A proline sat in a short loop on the target, just ahead of a strand rich in leucine. That patch belonged to a cell surface hydrolase from Lactobacillaceae, and facing it was a helical minibinder of 63 residues. The structures here were all computed, and each verdict on binding was a prediction drawn from a modeled interface, with nothing measured.

The target sequence: MGWMKRYYGLWVVLAILGVTMVGWTKGSQTNNRTQTPTFFLHGYGSSYRAELFFVRKAKQAGVTDSVVRANVLPTGKVLLQHSATWRRNSRNPIVEVDFVDNRDRNYHQDADWLADVLHRLQRKYHFHKYNVVAHSMGNLDLMYYLLGDKRLSGLKLKHQVDIAGPFDGSNIDGYSFLNNRLQKNGLPTRLSFFYHYFLTHRDHYSFDQTRVMNIYGNLNNGSNSDGRVSTVSARSLKYLLQHRAKSYQQIKISGASAQHSQLHHNLKVSRLINQFLWKAS

The starting binder: MSYSSANVDPAEFREVMREFAEAEHDARQNKPGDLRLRRSLAILIGGFSPDEYAEFREAYAEL

Predicted starting complex, target first:
């Protein structure tokens, strides 16, 4: 009778150790990450610095402490900074994308660089879903990536935030705002080269799992623009995506704070981003 | 958006700076005439903190 009680105590200890060992190995086998990183894309002639206001506001809202900078070289090599901040238990990792050649006008090349960034980080962090916040020409880079042949088929775009997107051109690209309008169906009367590309290629990607928020500015100064992108050009995304995206919403920012560059430094826009992506204030 | 050294894993920091050093070394060895590549690397390296530059230089000297 006494020796059986001693052996029961030993078996209980071994069972506890075996359970912890099984739990440890099971945790290692589930090393695949369920995190959904958010990629911020800057515009022409800009850098990751144009993203910093939104990233700071997300951190202040308690969204994340994990912020990685991804610098993509003209060769497609991706050099990371602050990658240690993205840990296995991190919530809502943020990636500040830095297109180091920031004056490239070949949107196919920019899309390939975005693919290089996504590939490098997917290999390191093993995510399957992502969000994008794009400002200005960064919106064209995203569209060319999604509709192009270098898109990573294992990644799903969950949320798309477009800010001041020149989908039908801008005055910097040599496209005039003059005599352009949206038809009743939302199609512009004058198509830029890249709007025509989007229109003819939009079936190359299934947006049906993507929620879209399109934010645009109107200075209300008679230009019907944010100073660089007309409301017609920014709103032309609706015809492309309204019946293809899982959801589509469109939000106007009005007045002086709606100026093209001010939009990536706008408090109302930062609150819209935080609520849309992370249900945070 | 400041990232203090207190938030950096020393081993990850050294590996990151080594990747930059390898990129610079490869550009000098394999593509010395690629002015766009060379300018891009110069911009990134030119933005290093003193600690980053010191680690980069040490890693480069080993290549």
């Amino acid at each position: 009778m006494g020796w059986m009680k001693r052996y029961y105590g030993l078996w209980v200890v071994l069972a506890i150790l075996g359970v912890t060992m099984v739990g440890w190995t099971k945790g290692s086998q589930t090393n695949n990450r369920t995190q959904t990183p958010t990629f911020f894309l800057h515009g022409y002639g800009s850098s990751y610095r144009a993203e910093l206001f939104f990233v700071r506001k997300a951190k202040q809202a308690g969204v994340t402490d994990s912020v990685v900078r991804a610098n993509v070289l003209p060769t497609g090599k991706v050099l990371l900074q602050h990658s240690a901040t993205w840990r296995r238990n991190s919530r809502n990792p943020i990636v500040e994308v830095d297109f180091v050649d920031n004056r490239d006008r070949n949107y196919h090349q920019d899309a390939d660089w975005l693919a290089d960034v996504l590939h490098r980080l997917q290999r390191k962090y093993h995510f399957h879903k992502y969000n994008v916040v794009a400002h200005s020409m960064g919106n064209l880079d995203l569209m060319y990536y999604l509709l192009g042949d270098k898109r990573l088929s294992g990644l799903k775009l969950k949320h798309q935030v477009d800010i001041a997107g020149p989908f039908d051109g801008s005055n910097i690209d040599g496209y005039s705002f003059l005599n352009n309008r949206l038809q009743k169906n939302g199609l512009p009367t004058r198509l830029s080269f890249f709007y025509h590309y989007f229109l003819t290629h939009r079936d190359h990607y299934s947006f049906d799992q993507t929620r879209v928020m399109n934010i645009y500015g109107n200075l209300n100064n008679g230009s019907n623009s944010d100073g660089r992108v007309s409301t017609v050009s920014a709103r032309s995304l609706k015809y492309l995506l309204q019946h293809r995206a899982k959801s589509y919403q469109q939000i106007k920012i009005s007045g002086a704070s709606a100026q093209h560059s001010q939009l990536h430094h706008n408090l109302k826009v930062s609150r819209l981003i935080n609520q849309f992506l992370w249900k945070a204030s | 958006m400041s990232y203090s050294s207190a938030n950096v894993d020393p081993a990850e920091f050294r590996e990151v700076m080594r990747e930059f050093a390898e990129a610079e070394h490869d550009a000098r060895q394999n593509k010395p005439g690629d002015l766009r590549l060379r300018r891009s690397l110069a911009i990134l390296i030119g933005g290093f903190s003193p600690d980053e530059y010191a680690e980069f230089r040490e890693a480069y000297a080993e290549l």

The binder's first helix lay along target residues L79 to A84, while its second covered L73, the proline P74, V100 and D101. Each design was made from the best one so far, called the reference, and compared with it.

The first design changed N to G at position 7, in the binder's opening loop, where N7 only grazed the target's T85. Were the binder to take on this mutation, the predicted result would be a loss of binding. The model found no convincing placement for the variant. So faint a contact explained little, though glycine may have loosened the loop.

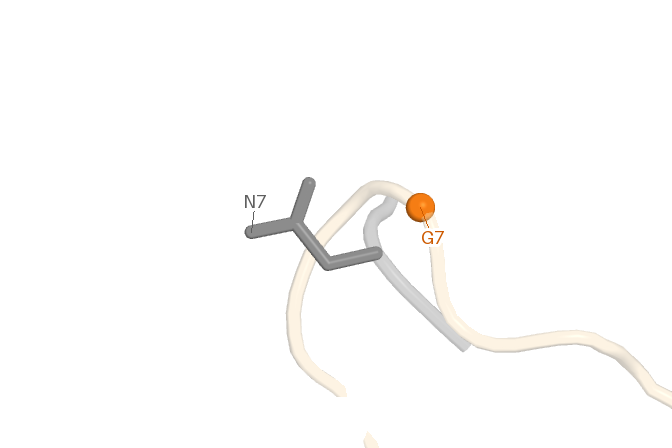
N to G at position 7, with the old side chain gray, the new one orange and blue reserved for target residues, none close enough to draw here. These views use one predicted model apiece and draw its polar contacts as dashes; the discussion ignores those that don't recur across predictions.

Next came S to A at position 40, in the second helix, where the serine rested against the target's P74 and V100. The mutation weakened predicted binding and left the pose uncertain. Alanine usually suits a helix, so the missing hydroxyl may have mattered to the fit, although no hydrogen bond to the target had been seen.

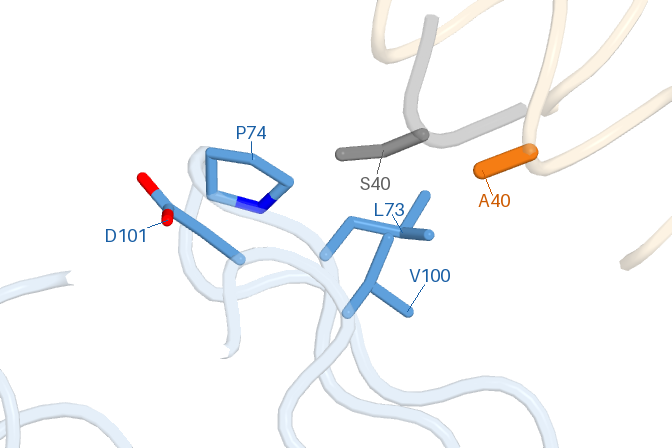
S to A at position 40, beside target residues L73, P74, V100 and D101.

In the first helix, E to R at position 12 replaced a glutamate that hydrogen-bonded to the target's S83, touched A84 and formed a salt bridge with K124. This made predicted binding much weaker, with no dependable pose. Reversing the charge probably turned attraction to the lysine into repulsion.

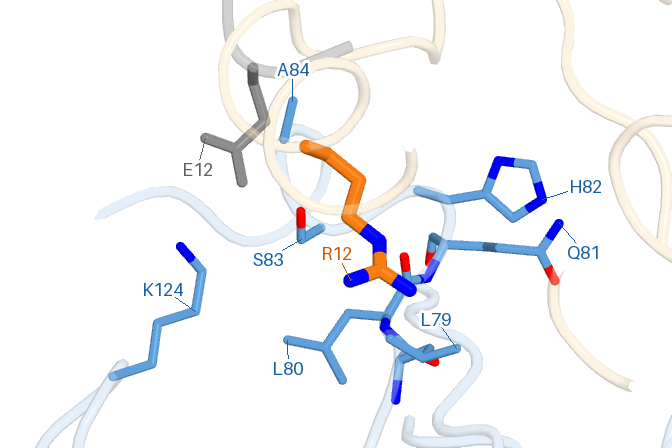
E to R at position 12, with target residues including S83, A84 and K124.

Back in the opening loop, Y to R at position 3 removed a ring that leaned on the target's V67. Here, predicted binding suffered badly, and the binder could not be placed with confidence. A flexible, charged arginine was plausibly a poor substitute for an aromatic face against valine.

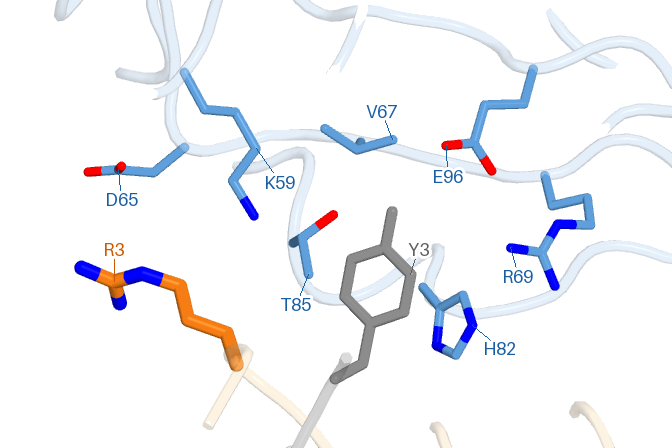
Y to R at position 3, near target residues including V67, R69 and T85.

Another design tried V to Y at position 16, where the first helix's valine brushed the target's L80 and S83. When this was modeled, the complex was strongly destabilized and had no trustworthy pose. The tyrosine ring may have been too large for the gap between helix and target.

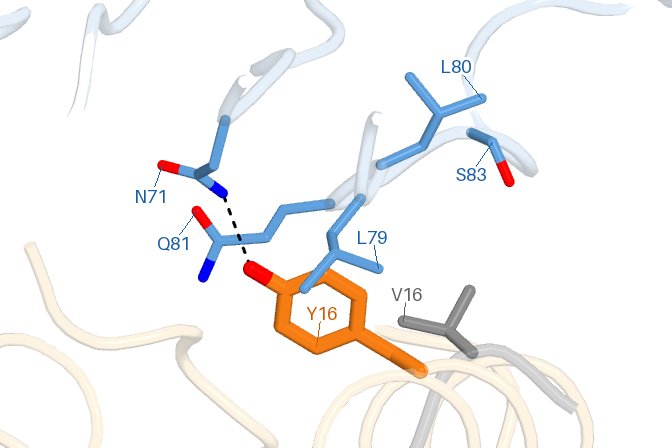
V to Y at position 16, facing target residues including L80, Q81 and S83.

R to P at position 36 altered the second helix, where the arginine lay against the target's P74 and D101 and made a salt bridge with the latter. Think of it as a large downgrade to predicted binding. No reliable pose emerged. Proline could not supply the positive charge, and may also have distorted the helix.

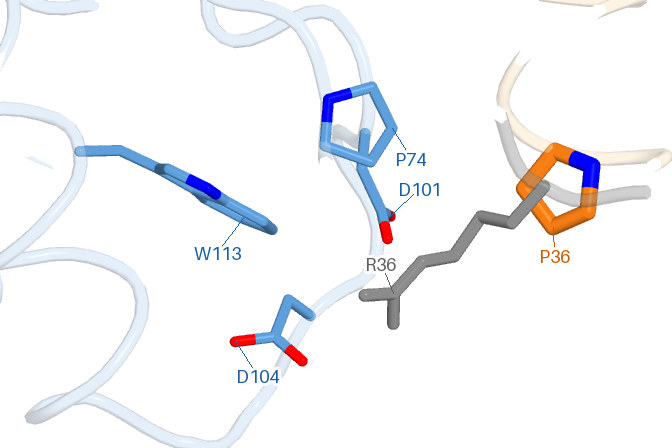
R to P at position 36, with target residues P74, D101, D104 and W113.

One residue along, L to Q at position 37 replaced a leucine nestled against the target's L73 and T75. With this mutation, the expected result was a loss of binding, and the placement became unclear. Glutamine is similar in size but polar, which suggested that this spot favored a hydrophobic partner.

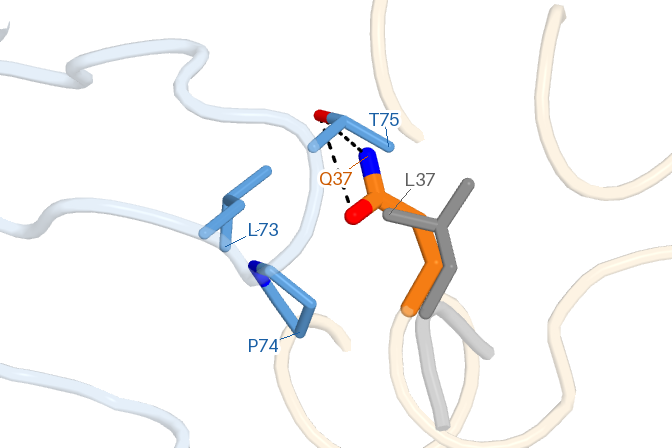
L to Q at position 37, next to target residues L73, P74 and T75.

A to S at position 23 added a hydroxyl to a first-helix alanine that sat against the target's K77 and L79. It sharply weakened predicted binding, and the model settled on no firm pose. A hydroxyl pressed against leucine would likely give up water without finding a hydrogen bond in return.

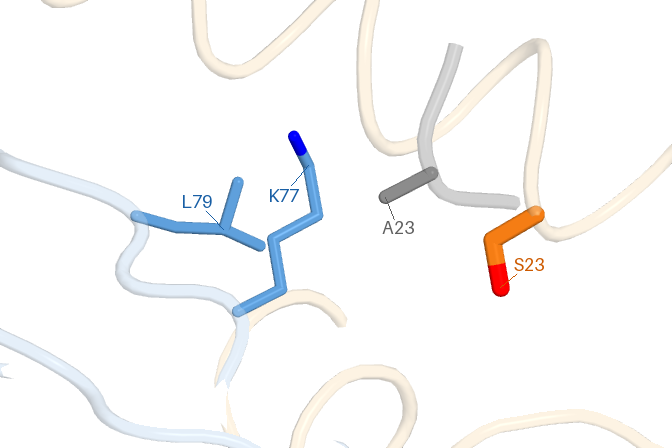
A to S at position 23, beside target residues K77 and L79.

In the same helix, E to P at position 19 removed a glutamate that formed a salt bridge with the target's R120. The mutation made predicted binding weaker and the pose doubtful. Either the lost charge or a proline kink in mid-helix could have been responsible.

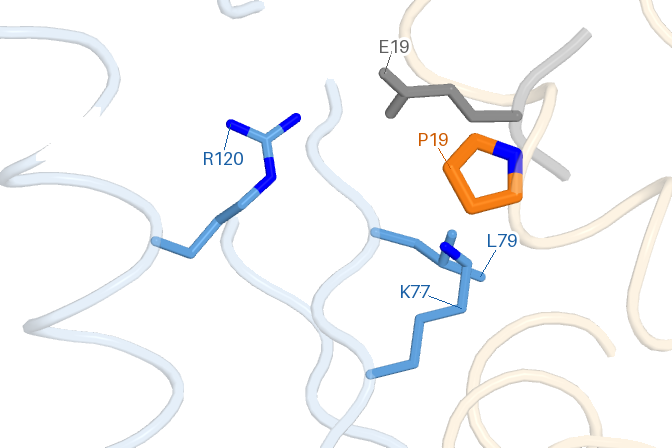
E to P at position 19, with target residues K77, L79 and R120.

M to D at position 1 changed the very tip of the binder, which had no lasting contact with the target. Predicted binding suffered heavily, again without a credible pose. The contacts did not explain this, a reason to treat the chemical explanations for the other losses with caution too.

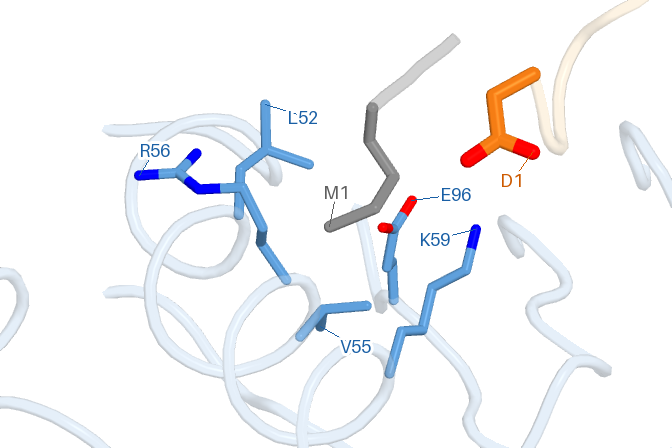
M to D at position 1, with target residues including R56, K59 and E96.

R to W at position 36 returned to the arginine that touched the target's P74 and paired with D101. When tryptophan was modeled there, the complex was greatly destabilized, and its arrangement was unresolved. Tryptophan fits a helix far more easily than proline, so the salt bridge both had lost was the simplest shared explanation.

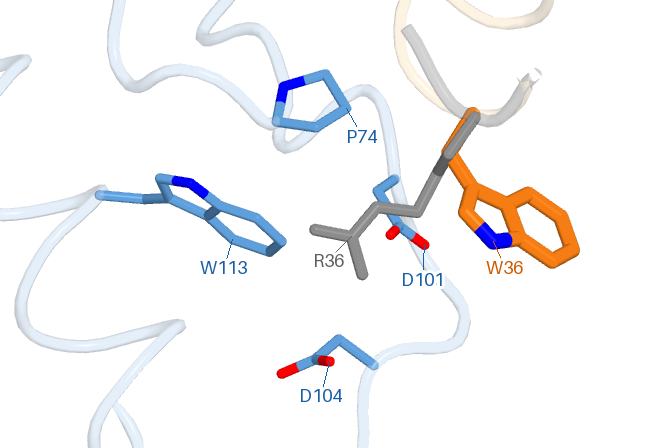
R to W at position 36, among target residues P74, D101, D104 and W113.

K to H at position 31 fell in the loop between the first two helices, where the lysine only skimmed the target's T75. It amounted to a large upgrade to predicted binding, and this design became the reference. H31 itself held no persistent contact with the target. Elsewhere, the binder's E12 now packed against the target's S83, and E52 in the third helix gained a hydrogen bond to the target's Q81. The benefit seemed indirect, perhaps from a loop that seated the helices better.

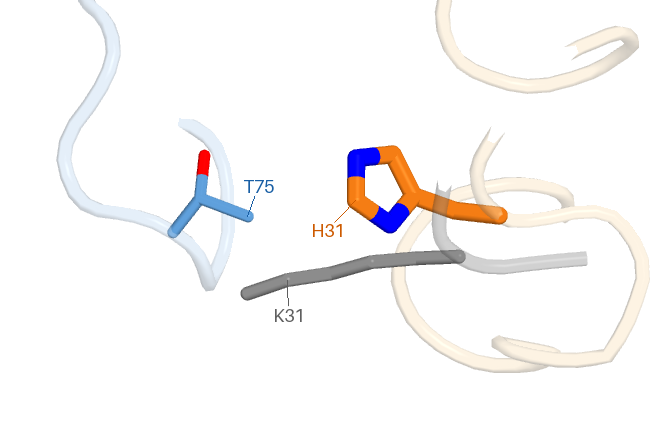
K to H at position 31, near the target's T75.

With H31 carried forward, E to W at position 52 replaced the glutamate that hydrogen-bonded to the target's Q81. Were the binder to adopt it, the predicted result would be a severe loss of binding. The variant had no well-defined pose. A bulky indole could not accept that hydrogen bond and may have crowded the site.

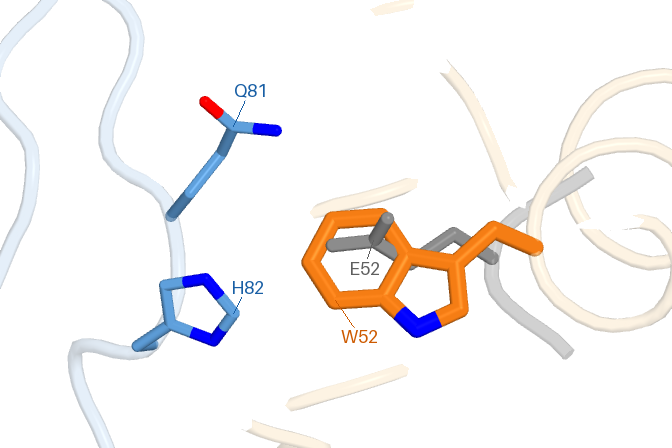
E to W at position 52, beside target residues Q81 and H82.

V to D at position 16 revisited the valine, which in the reference lightly touched the target's L80, Q81 and S83. The mutation strengthened predicted binding, and this design became the reference, keeping H31. D16 packed against L80 and formed hydrogen bonds to the backbone of H82 and S83 and to the side chain of S83, although the binder's E12 lost its packing on that serine. A short polar group apparently reached partners that valine could not bond with and tyrosine was perhaps too large to approach.

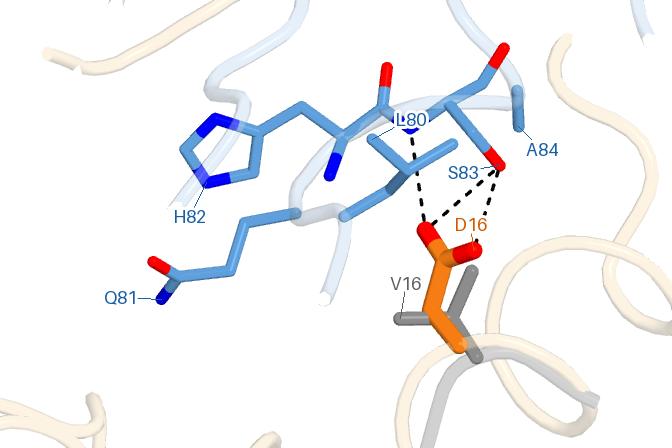
V to D at position 16, facing target residues L80 through A84.

D to N at position 16 then swapped that aspartate, with its hold on the target's L80, H82 and S83, for the neutral amide. This made predicted binding about the same, so D16 stayed. N16 still packed against L80, and hydrogen-bonded to the backbone of L80 and H82 and to the side chain of H82. The binder's V8 gained packing on the target's H82 and S83, and its D9 a backbone hydrogen bond to T85, while its E12 lost contact with A84. Compact shape and hydrogen bonding seemed to matter more here than negative charge.

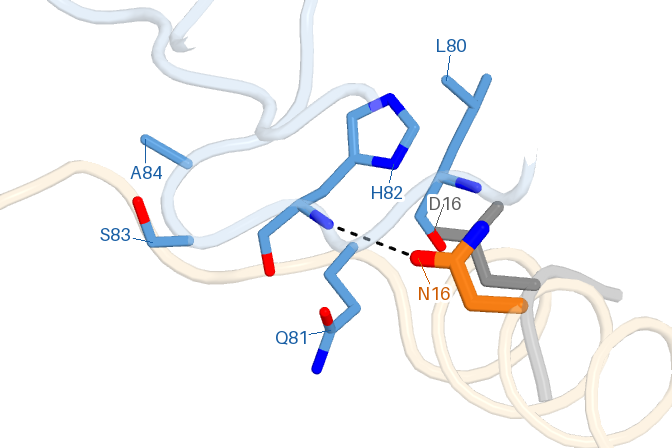
D to N at position 16, with target residues L80 through A84.

The best design overall carried K to H at position 31 and V to D at position 16. It had a confidently modeled interface and was predicted to bind far better than the start.

Its sequence: MSYSSANVDPAEFREDMREFAEAEHDARQNHPGDLRLRRSLAILIGGFSPDEYAEFREAYAEL

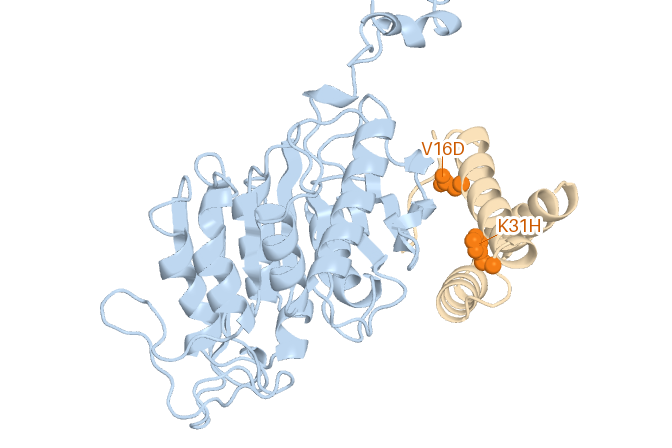
The final complex, with the target pale blue, the binder pale orange and the side chains that differ from the start as orange spheres.

The predictions favored a binder with a largely hydrophobic center. Binder residues F20 and a small, nonpolar A23 covered the target's L79, L37 and L41 covered L73, and L44 met N71 and V100, though F20, L41 and L44 were never varied. Serine was preferred to alanine at position 40, against the target's P74 and V100, and tyrosine to arginine at position 3, which ended up on the target's T85.

Around that center, they favored complementary charges: binder glutamates at 12 and 19 for the target's K124 and R120, and arginine at 36 for its D101, which the binder's R39 also reached. Position 16 did best with a short hydrogen-bonding side chain, aspartate or asparagine, facing the target's L80 to S83. Glutamate at 52 served the target's Q81, and histidine at 31 helped without a steady contact of its own. The predictions disfavored proline in the contacting helices, large rings at 16, 36 or 52, polar replacements at 23 or 37, a positive charge at 12, and, less explicably, aspartate at 1 or glycine at 7.